# Reading the interface between a nanobody and a DUF2187 protein

How can one small binder satisfy an acidic helix, a lysine-bearing loop and the nonpolar side chains nearby? Covering nonpolar surface releases water, but every polar group buried along the way needs a new partner. That is the problem posed by this site on the DUF2187 domain-containing protein from Lacticaseibacillus.

Target sequence: MAQVITVGETVDVKKSKQVPLSFTGTVEKLYANAALLTIDSFNKADKEVVDDLKNRTVVNYKDIKKDGQAVEPPAPEEPTGRNNRSAKTTKK

Starting nanobody (VHH): QLQLVESGGGLVQAGGSLRLSCTASGSTGRMGWFRQGPGKEREFVASINEAGTGTYYVDSVKGRFTISRDNAKNTLYLQMNSLKSEDTAVYYCAATSGYRGFYYEHWGKGTRVTVSS

Backbone model:
């Protein structure tokens, strides 16, 4: 069951083949497939790389957990989905 | 748009060395190397920041591999020493076009490295 996350929430990233760093972070910005996270806590051995990242990294939602559960962004303010077109989708 | 082209792969005996190169068609931010072994998912190997001053390696290659870059040539390198059969993989160059940390937007087609035991 995926949780919807928003800016300001605390989330977890576990080291994986794609993300070589475990940390707890705060959601700073949400993109379509990934979030920009501030790195709040991390293993001491990773201090140098965290400093090089300036305490921030983008991470794909599939690599983020909150309270042990998968996450997803809020639904975008999309047009009616199936269609179409106004200032970004037309109508009118 | 940004193109990344790897070279330098080949067949090498265990214990040997290879140097991979990746030429970018323009300026890049953070760059890195990933690899995909037979039947495995692609995995992180090493990264280097834009300035070339900060490097990071997966534990299995520390002390054996060295990442570097030459920004005047838009070229990324991976010096691979003391190669093991486990290092056999297609190696991919990756780059960001803005600040994304370890989130890479641009990828090369890969260069194959085979380490024979």
């Amino acid at each position: 069951m995926a949780q919807v996350i928003t800016v300001g929430e605390t989330v977890d990233v576990k080291k994986s083949k794609q993300v070589p760093l475990s940390f707890t972070g705060t959601v700073e910005k949400l993109y379509a497939n990934a979030a920009l996270l501030t790195i709040d806590s991390f293993n001491k051995a990773d201090k140098e790389v965290v400093d090089d990242l300036k305490n921030r990294t983008v991470v794909n939602y599939k690599d983020i957990k909150k309270d042990g559960q998968a996450v997803e962004p809020p639904a975008p303010e999309e047009p009616t989905g199936r269609n179409n077109r106004s200032a970004k989708t037309t109508k009118k | 748009q940004l193109q990344l082209v790897e070279s330098g792969g080949g067949l090498v005996q265990a214990g040997g060395s290879l140097r991979l190169s990746c030429t970018a068609s323009g300026s890049t931010g953070r760059m890195g190397w990933f690899r995909q072994g037979p039947g495995k998912e692609r995995e992180f190997v090493a990264s280097i920041n834009e300035a070339g001053t900060g490097t990071y390696y997966v534990d299995s290659v520390k002390g054996r591999f060295t990442i570097s870059r030459d920004n005047a040539k838009n070229t990324l390198y991976l010096q691979m020493n003391s190669l093991k059969s486990e290092d056999t993989a297609v190696y991919y160059c990756a780059a960001t076009s803005g600040y994304r940390g370890f989130y890479y937007e641009h990828w090369g087609k890969g260069t194959r490295v085979t380490v024979s035991s």

All structures and outcomes here are computed, with no affinity measurements behind them. Residues are numbered sequentially along each chain, not by an antibody scheme.

At the start, binder Arg30 and Asn49 engage Asp52 on the target's helix. Binder framework residues 41 to 44 lie along the target loop carrying Lys17, Gln18 and Pro20, while the binder's third hypervariable loop, CDR3, meets the target strand around Val58. Each mutant is made from and compared with the incumbent, the best design so far. All mutations are in the binder.

## Valine in place of Tyr56 and Tyr103, leucine in place of Arg100

What do three aliphatic replacements do? Computed binding goes down sharply. Binder Tyr56 rests on target Pro20 and Val49 and hydrogen-bonds to the Pro20 backbone. Binder Arg100 pairs backbones with target Val58, and Tyr103 covers target Ala34, Val58 and Asn60. The mutant has no reliable pose, so lost aromatic surface is only a possible cause.

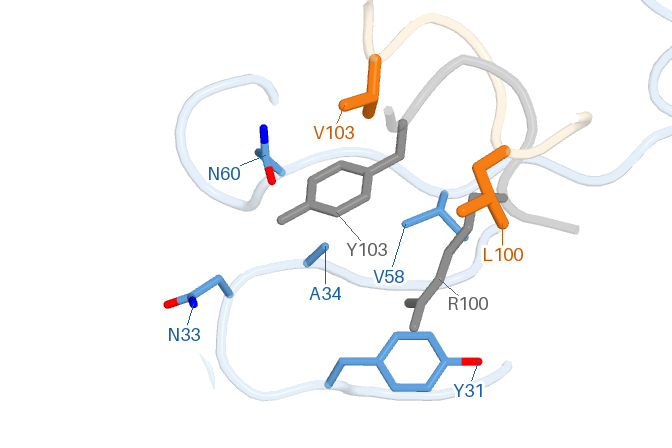
Valine at 103 and leucine at 100 near target Ala34, Val58 and Asn60, with old side chains gray, new ones orange and target residues blue. The close-ups each come from a single predicted structure, whose polar contacts are dashed; the text goes by what most predictions agree on, which may be fewer bonds.

## Histidine in place of Asn49, tryptophan in place of Tyr103

How do two larger side chains fare? They are predicted to be very harmful. Binder Asn49 hydrogen-bonds to target Asp52, and histidine may miss that geometry, while tryptophan may fit poorly against the target strands. The mutant's placement is too uncertain to check either idea.

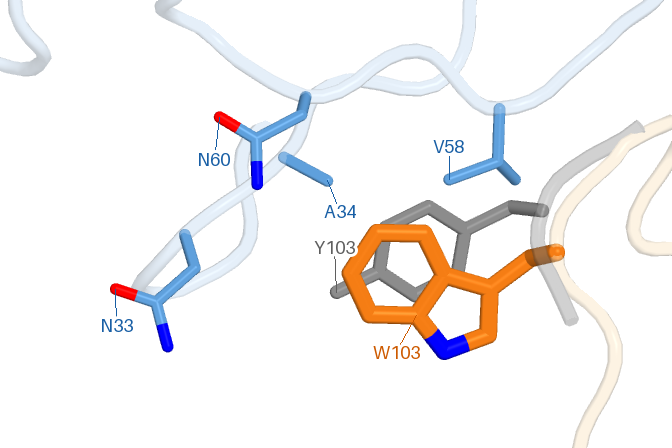
Tryptophan in place of Tyr103, beside target Ala34, Val58 and Asn60.

## Isoleucine in place of Arg100 and Tyr103

Does CDR3 suit two beta-branched residues? Computed binding goes far down. Both original residues touch target Val58, and no dependable arrangement emerges without them. Isoleucine is nonpolar like that valine, so matching hydrophobicity alone seems insufficient.

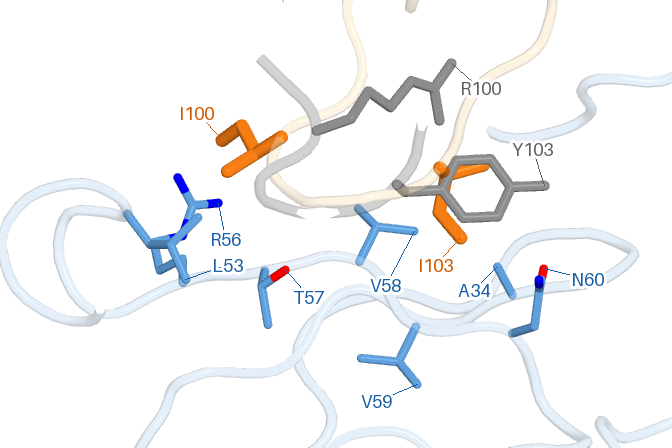
Isoleucines at 100 and 103, with target Ala34, Thr57, Val58 and Asn60.

## Leucine in place of Gly101

What if this CDR3 glycine gains a side chain? The mutation is predicted to be harmful. Gly101 only grazes target Leu53, Arg56 and Thr57, and the mutant's contacts are uncertain. The loop may need glycine's small size or its unusual backbone freedom.

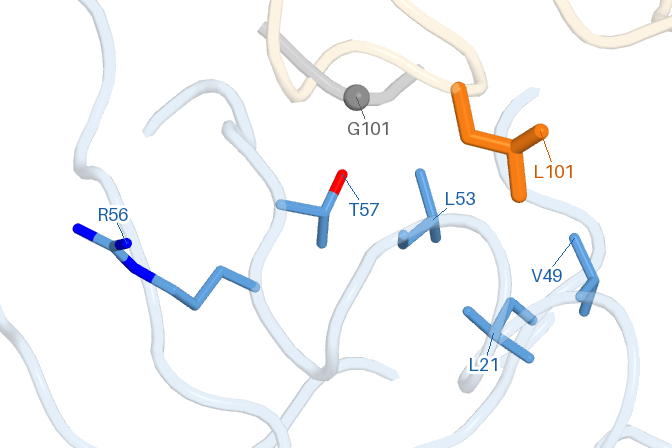
Leucine in place of Gly101, near target Leu53, Arg56 and Thr57.

## Valine in place of Gly54, leucine in place of Phe102

What follows when one position grows and another shrinks? Computed binding goes down steeply. Binder Gly54, in CDR2, hardly reaches target Asp52, whereas Phe102 sits against target Pro20, Val49 and Leu53. With no trustworthy pose, this mutant alone cannot separate the two effects.

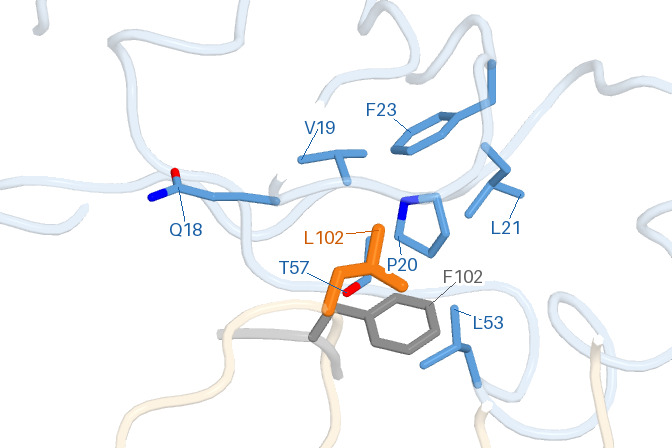
Leucine in place of Phe102, with target Pro20, Leu21 and Leu53.

## Tyrosine in place of Phe102

Does one added hydroxyl matter? It is predicted to be very harmful. The Phe102 ring occupies a nonpolar target patch while its backbone hydrogen-bonds to target Thr57. The tyrosine cannot be placed reliably, but burying a hydroxyl without a partner is a plausible cost.

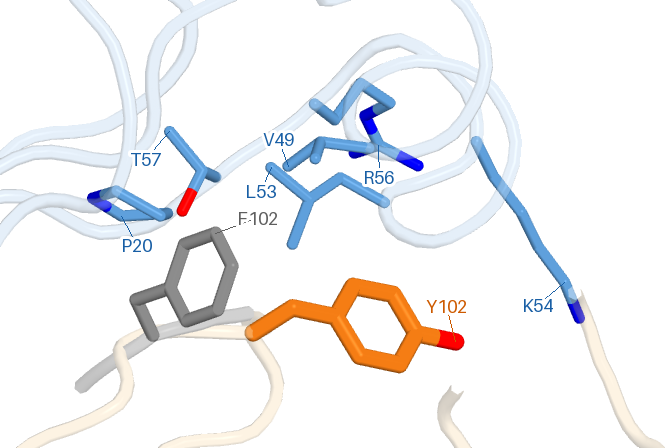
Tyrosine in place of Phe102, with target Pro20, Val49 and Leu53.

## Tyrosine in place of Asn49

Can a phenol stand in for an amide? Computed binding goes down a long way. Compact Asn49 both touches and hydrogen-bonds to target Asp52. Tyrosine can also donate a hydrogen bond but probably overshoots this partner, although no convincing pose confirms that.

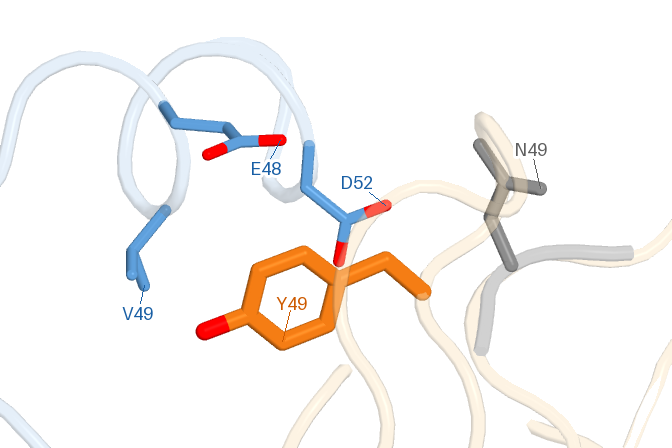
Tyrosine in place of Asn49, near target Glu48, Val49 and Asp52.

## Aspartate in place of Gly54, asparagine in place of Arg100, glutamate in place of Phe102

How does a more negative binding face perform? The combination is predicted to be severely harmful. Its geometry is unresolved, but in the incumbent's pose aspartate would approach the like charge of target Asp52, and glutamate would replace a ring on nonpolar surface. Asparagine would also offer less side chain to target Val58.

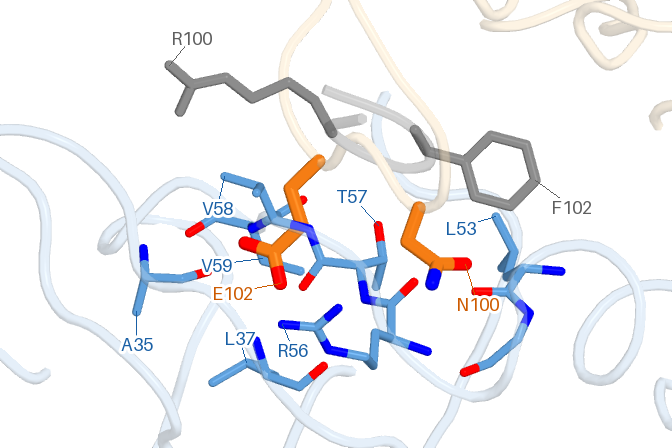
Glutamate at 102 and asparagine at 100, laid onto the incumbent's pose near target Leu53, Thr57 and Val58.

## Leucine in place of Arg100 and Phe102

What comes of two leucines in CDR3? Computed binding goes down. The arginine lying against target Val58 and the ring covering target Pro20, Val49 and Leu53 disappear together. Whether the leucines recover those contacts is unclear, because the model settles on no firm pose.

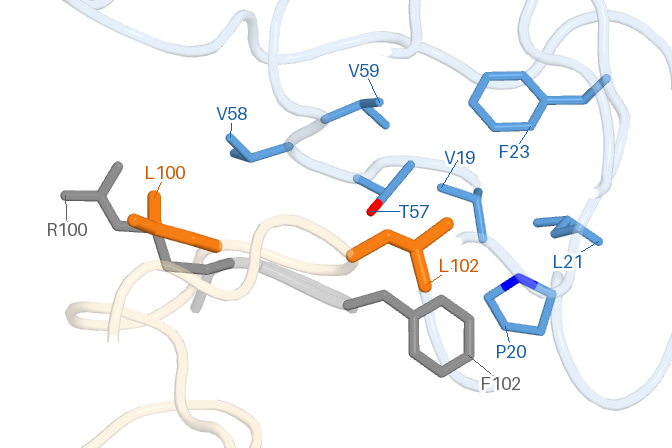
Leucines at 100 and 102, with target Pro20, Leu21 and Val58.

## Valine in place of Gly54

What does this valine do alone? It is predicted to be very helpful, and the mutant becomes the incumbent. Where glycine scarcely met target Asp52, valine presses against both Glu48 and Asp52, probably filling a gap beside the carbon portions of these helix residues. The backbone of binder Arg100 also gains a hydrogen bond to target Thr57.

The same valine fared badly alongside leucine at 102, which points to the leucine as the liability in that pairing.

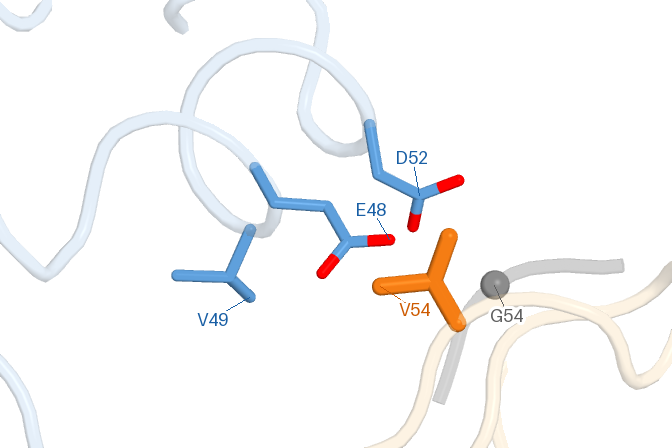
Valine in place of Gly54, beside target Glu48, Val49 and Asp52.

## Tryptophan in place of Phe102

How does a bigger ring compare? Computed binding goes down against the new incumbent. Tryptophan keeps the contacts with target Pro20 and Val49 and the backbone hydrogen bond to Thr57. It touches target Leu21 but gives up Leu53, suggesting that the larger ring matches the patch less well.

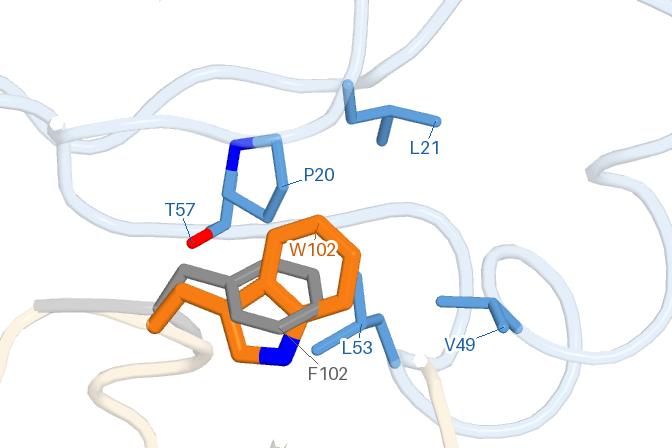
Tryptophan in place of Phe102, among target Pro20, Leu21, Val49 and Leu53.

## Serine in place of Thr96, aspartate in place of Tyr99

What is the effect of two smaller polar residues? The pair is predicted to be helpful, and both mutations carry forward. Position 96 makes no lasting target contact before or after. In the incumbent, Tyr99 only brushes target Arg56, and aspartate only brushes target Lys54, while binder Arg100 loses its backbone bond to target Thr57. Attraction to the nearby positive charges is possible, but the contacts do not explain the gain.

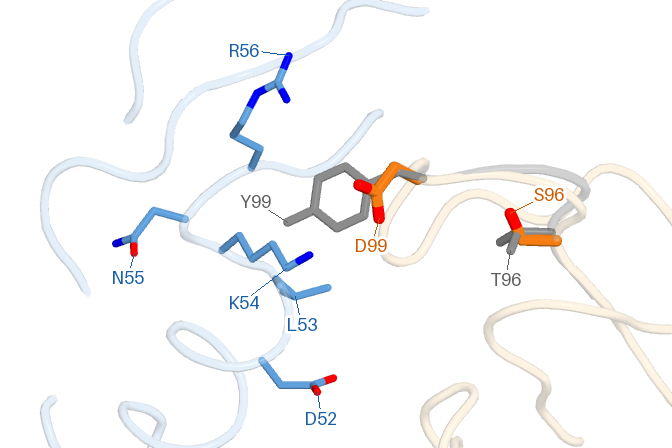
Aspartate at 99 and serine at 96, with target Lys54 and Arg56.

## Serine in place of Arg100

Does a short side chain serve here? Computed binding goes down. Serine preserves the backbone pairing with target Val58 and adds a backbone bond to target Thr57, and binder Tyr56 picks up contact with target Asp46. Arginine's packing against Val58 is lost, however, which suggests that its long side chain contributes too.

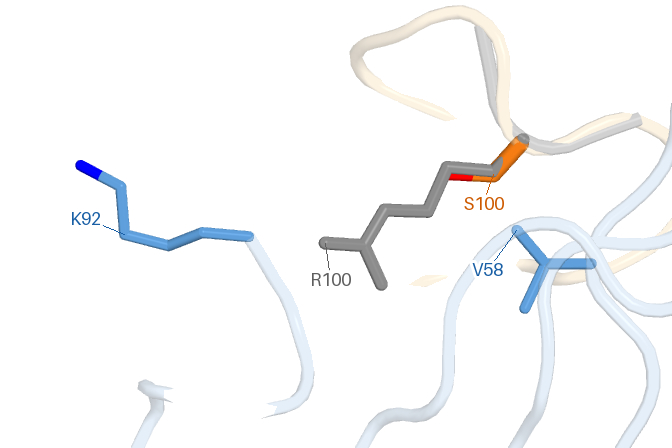
Serine in place of Arg100, near target Val58 and Lys92.

## Leucine in place of Gly98, tyrosine in place of Arg100

What happens with more hydrophobic bulk in CDR3? These mutations are predicted to be highly harmful. Gly98 has no persistent target contact, while Arg100 holds the backbone pairing with target Val58. Either replacement might distort the loop, but the mutant gives no credible pose to inspect.

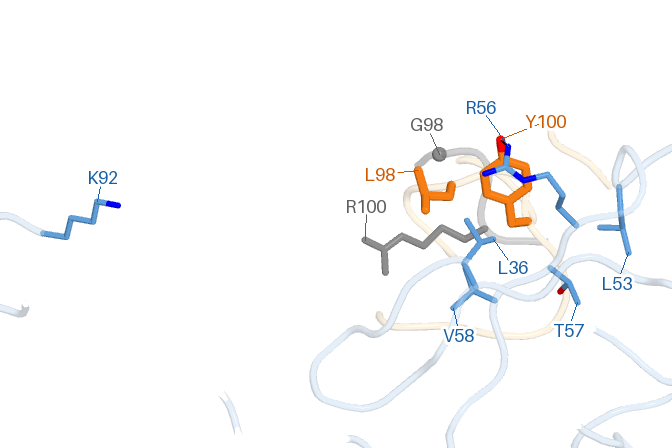
Tyrosine at 100 and leucine at 98, with target Arg56, Val58 and Lys92.

## Aspartate in place of Asn49, serine in place of Phe102

Where does this more polar pair lead? Computed binding goes down heavily, and the new contacts are uncertain. Aspartate would turn a hydrogen-bond donor for target Asp52 into a repelling charge. Serine is probably too small and polar to cover target Pro20, Leu21, Val49 and Leu53 as phenylalanine does.

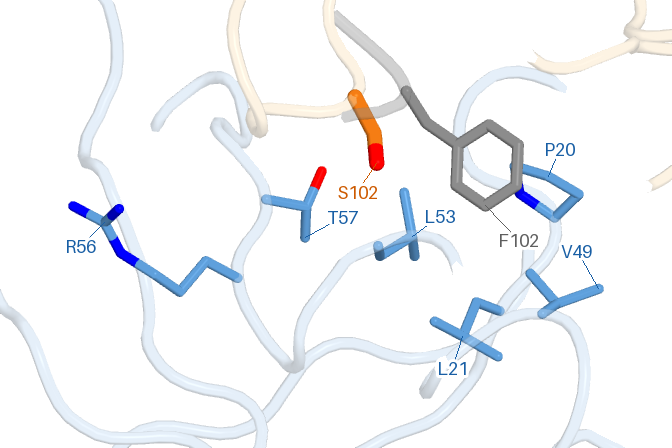
Serine in place of Phe102, laid onto the incumbent's pose among target Pro20, Leu21, Val49 and Leu53.

## Asparagine in place of Asp99, valine in place of Gly101 and Tyr103

How does CDR3 respond to this trio? The predicted effect is very harmful. Asn99 loses aspartate's faint contact with target Lys54, Val101 merely skims target Val58, and Val103 gives up tyrosine's hold on target Ala34 and Val58. Unchanged neighbors suffer too: binder Arg100 loses its backbone pairing with Val58, and Phe102 leaves target Val49. The loop appears to shift, though no single mutation can be blamed.

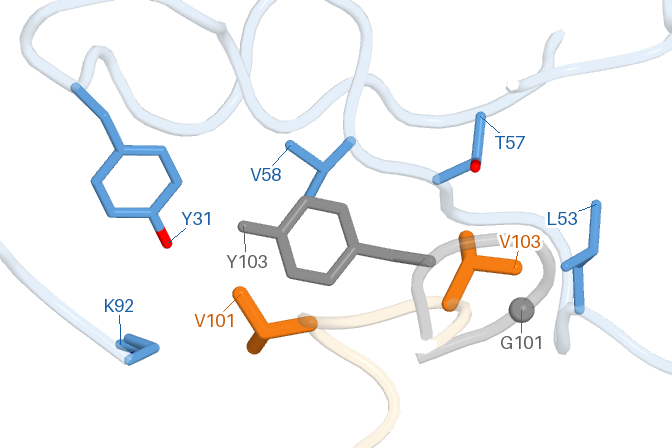
Valines at 101 and 103 near target Leu53, Thr57 and Val58, with the old binder laid onto the new pose.

## Glutamate in place of Arg30, threonine in place of Val54, lysine in place of Tyr103

What does redistributing charge and polarity do? Computed binding goes down markedly, leaving no well-defined pose. Glutamate cannot reproduce arginine's salt bridge with target Asp52. Threonine would put a hydroxyl where valine meets the target helix, and lysine lacks the flat ring that covers target Ala34 and Val58. Any of these could contribute.

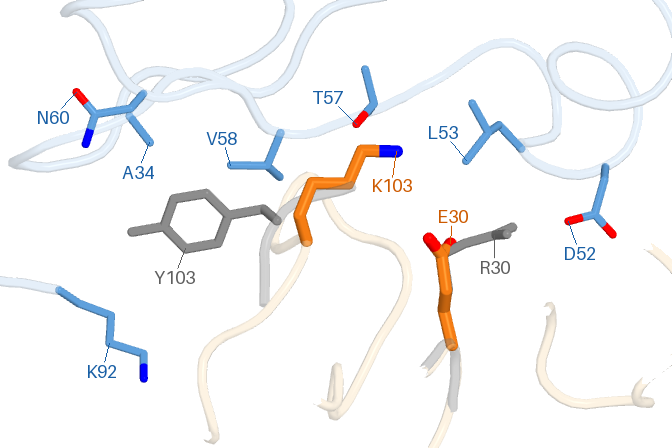
Lysine at 103 and glutamate at 30, laid onto the incumbent's pose with target Ala34, Asp52, Val58 and Lys92.

## Isoleucine in place of Val54, leucine in place of Tyr56 and Phe102

How do these aliphatic residues fare together? Computed binding goes up, and the mutant becomes the incumbent. Ile54 keeps valine's contacts with target Glu48, Val49 and Asp52. Leu56 stays on target Pro20 and Val49, without tyrosine's hydrogen bonds to Asp46 and the Pro20 backbone. Leu102 retains target Pro20, Leu21, Leu53 and the backbone bond to Thr57, but loses Val49. Elsewhere, binder Arg100 gains contact with target Lys92, and binder Glu41 loses a hydrogen bond to target Gln18.

The contacts alone do not explain the improvement. Since leucine at 102 also appears in two losing mutants, its fit may depend on how positions 54 and 56 share the nonpolar surface.

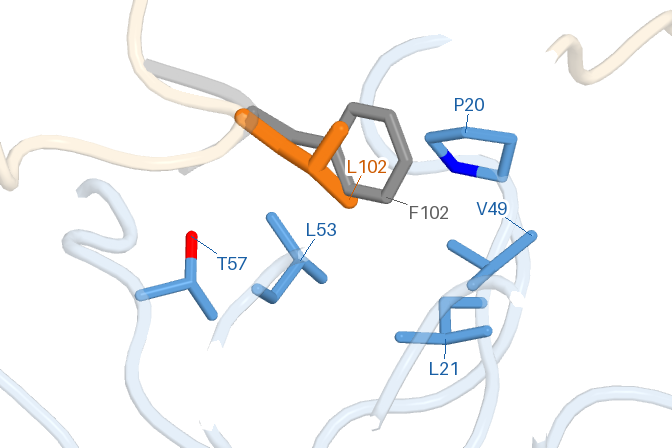
Leucine in place of Phe102, among target Pro20, Leu21, Val49 and Leu53.

## What this target wants from a binder

The best design overall has far better predicted binding than the start and a confidently modelled interface. It differs by Ile54, Leu56, Ser96, Asp99 and Leu102.

Its sequence: QLQLVESGGGLVQAGGSLRLSCTASGSTGRMGWFRQGPGKEREFVASINEAGTITLYVDSVKGRFTISRDNAKNTLYLQMNSLKSEDTAVYYCAASSGDRGLYYEHWGKGTRVTVSS

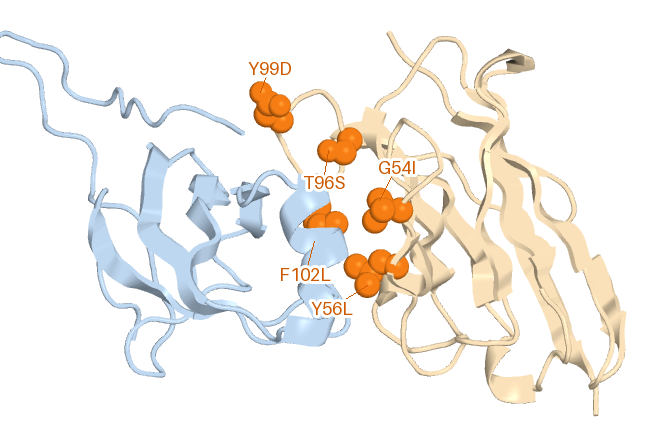
The whole final complex, with the target pale blue, the binder pale orange and side chains that differ from the start as orange spheres.

The predictions favor a nonpolar center: valine or isoleucine at binder position 54 against the target helix, with positions 56 and 102 covering the patch formed by target Pro20, Leu21, Val49 and Leu53. Alongside Tyr56, phenylalanine is the preferred residue at 102, and leucine comes out ahead only in company with Ile54 and Leu56.

Along the target strand, they favor Arg100 paired with target Val58, glycine at 101, and Tyr103 over target Ala34 and Val58. Binder Arg30 and Asn49 supply a positive charge and a compact donor for target Asp52. The final model also has a backbone bond from binder Phe44 to target Lys17, and salt bridges from binder Asp59 and Glu105 to target Lys15 and Lys92 respectively, though no mutant tests these.

Single mutations argue against tyrosine at 49, serine at 100, leucine at 101, and tyrosine or tryptophan at 102. Combined mutations suggest, less directly, avoiding acidic residues facing target Asp52, polar side chains on the nonpolar patch, and the loss of Tyr103.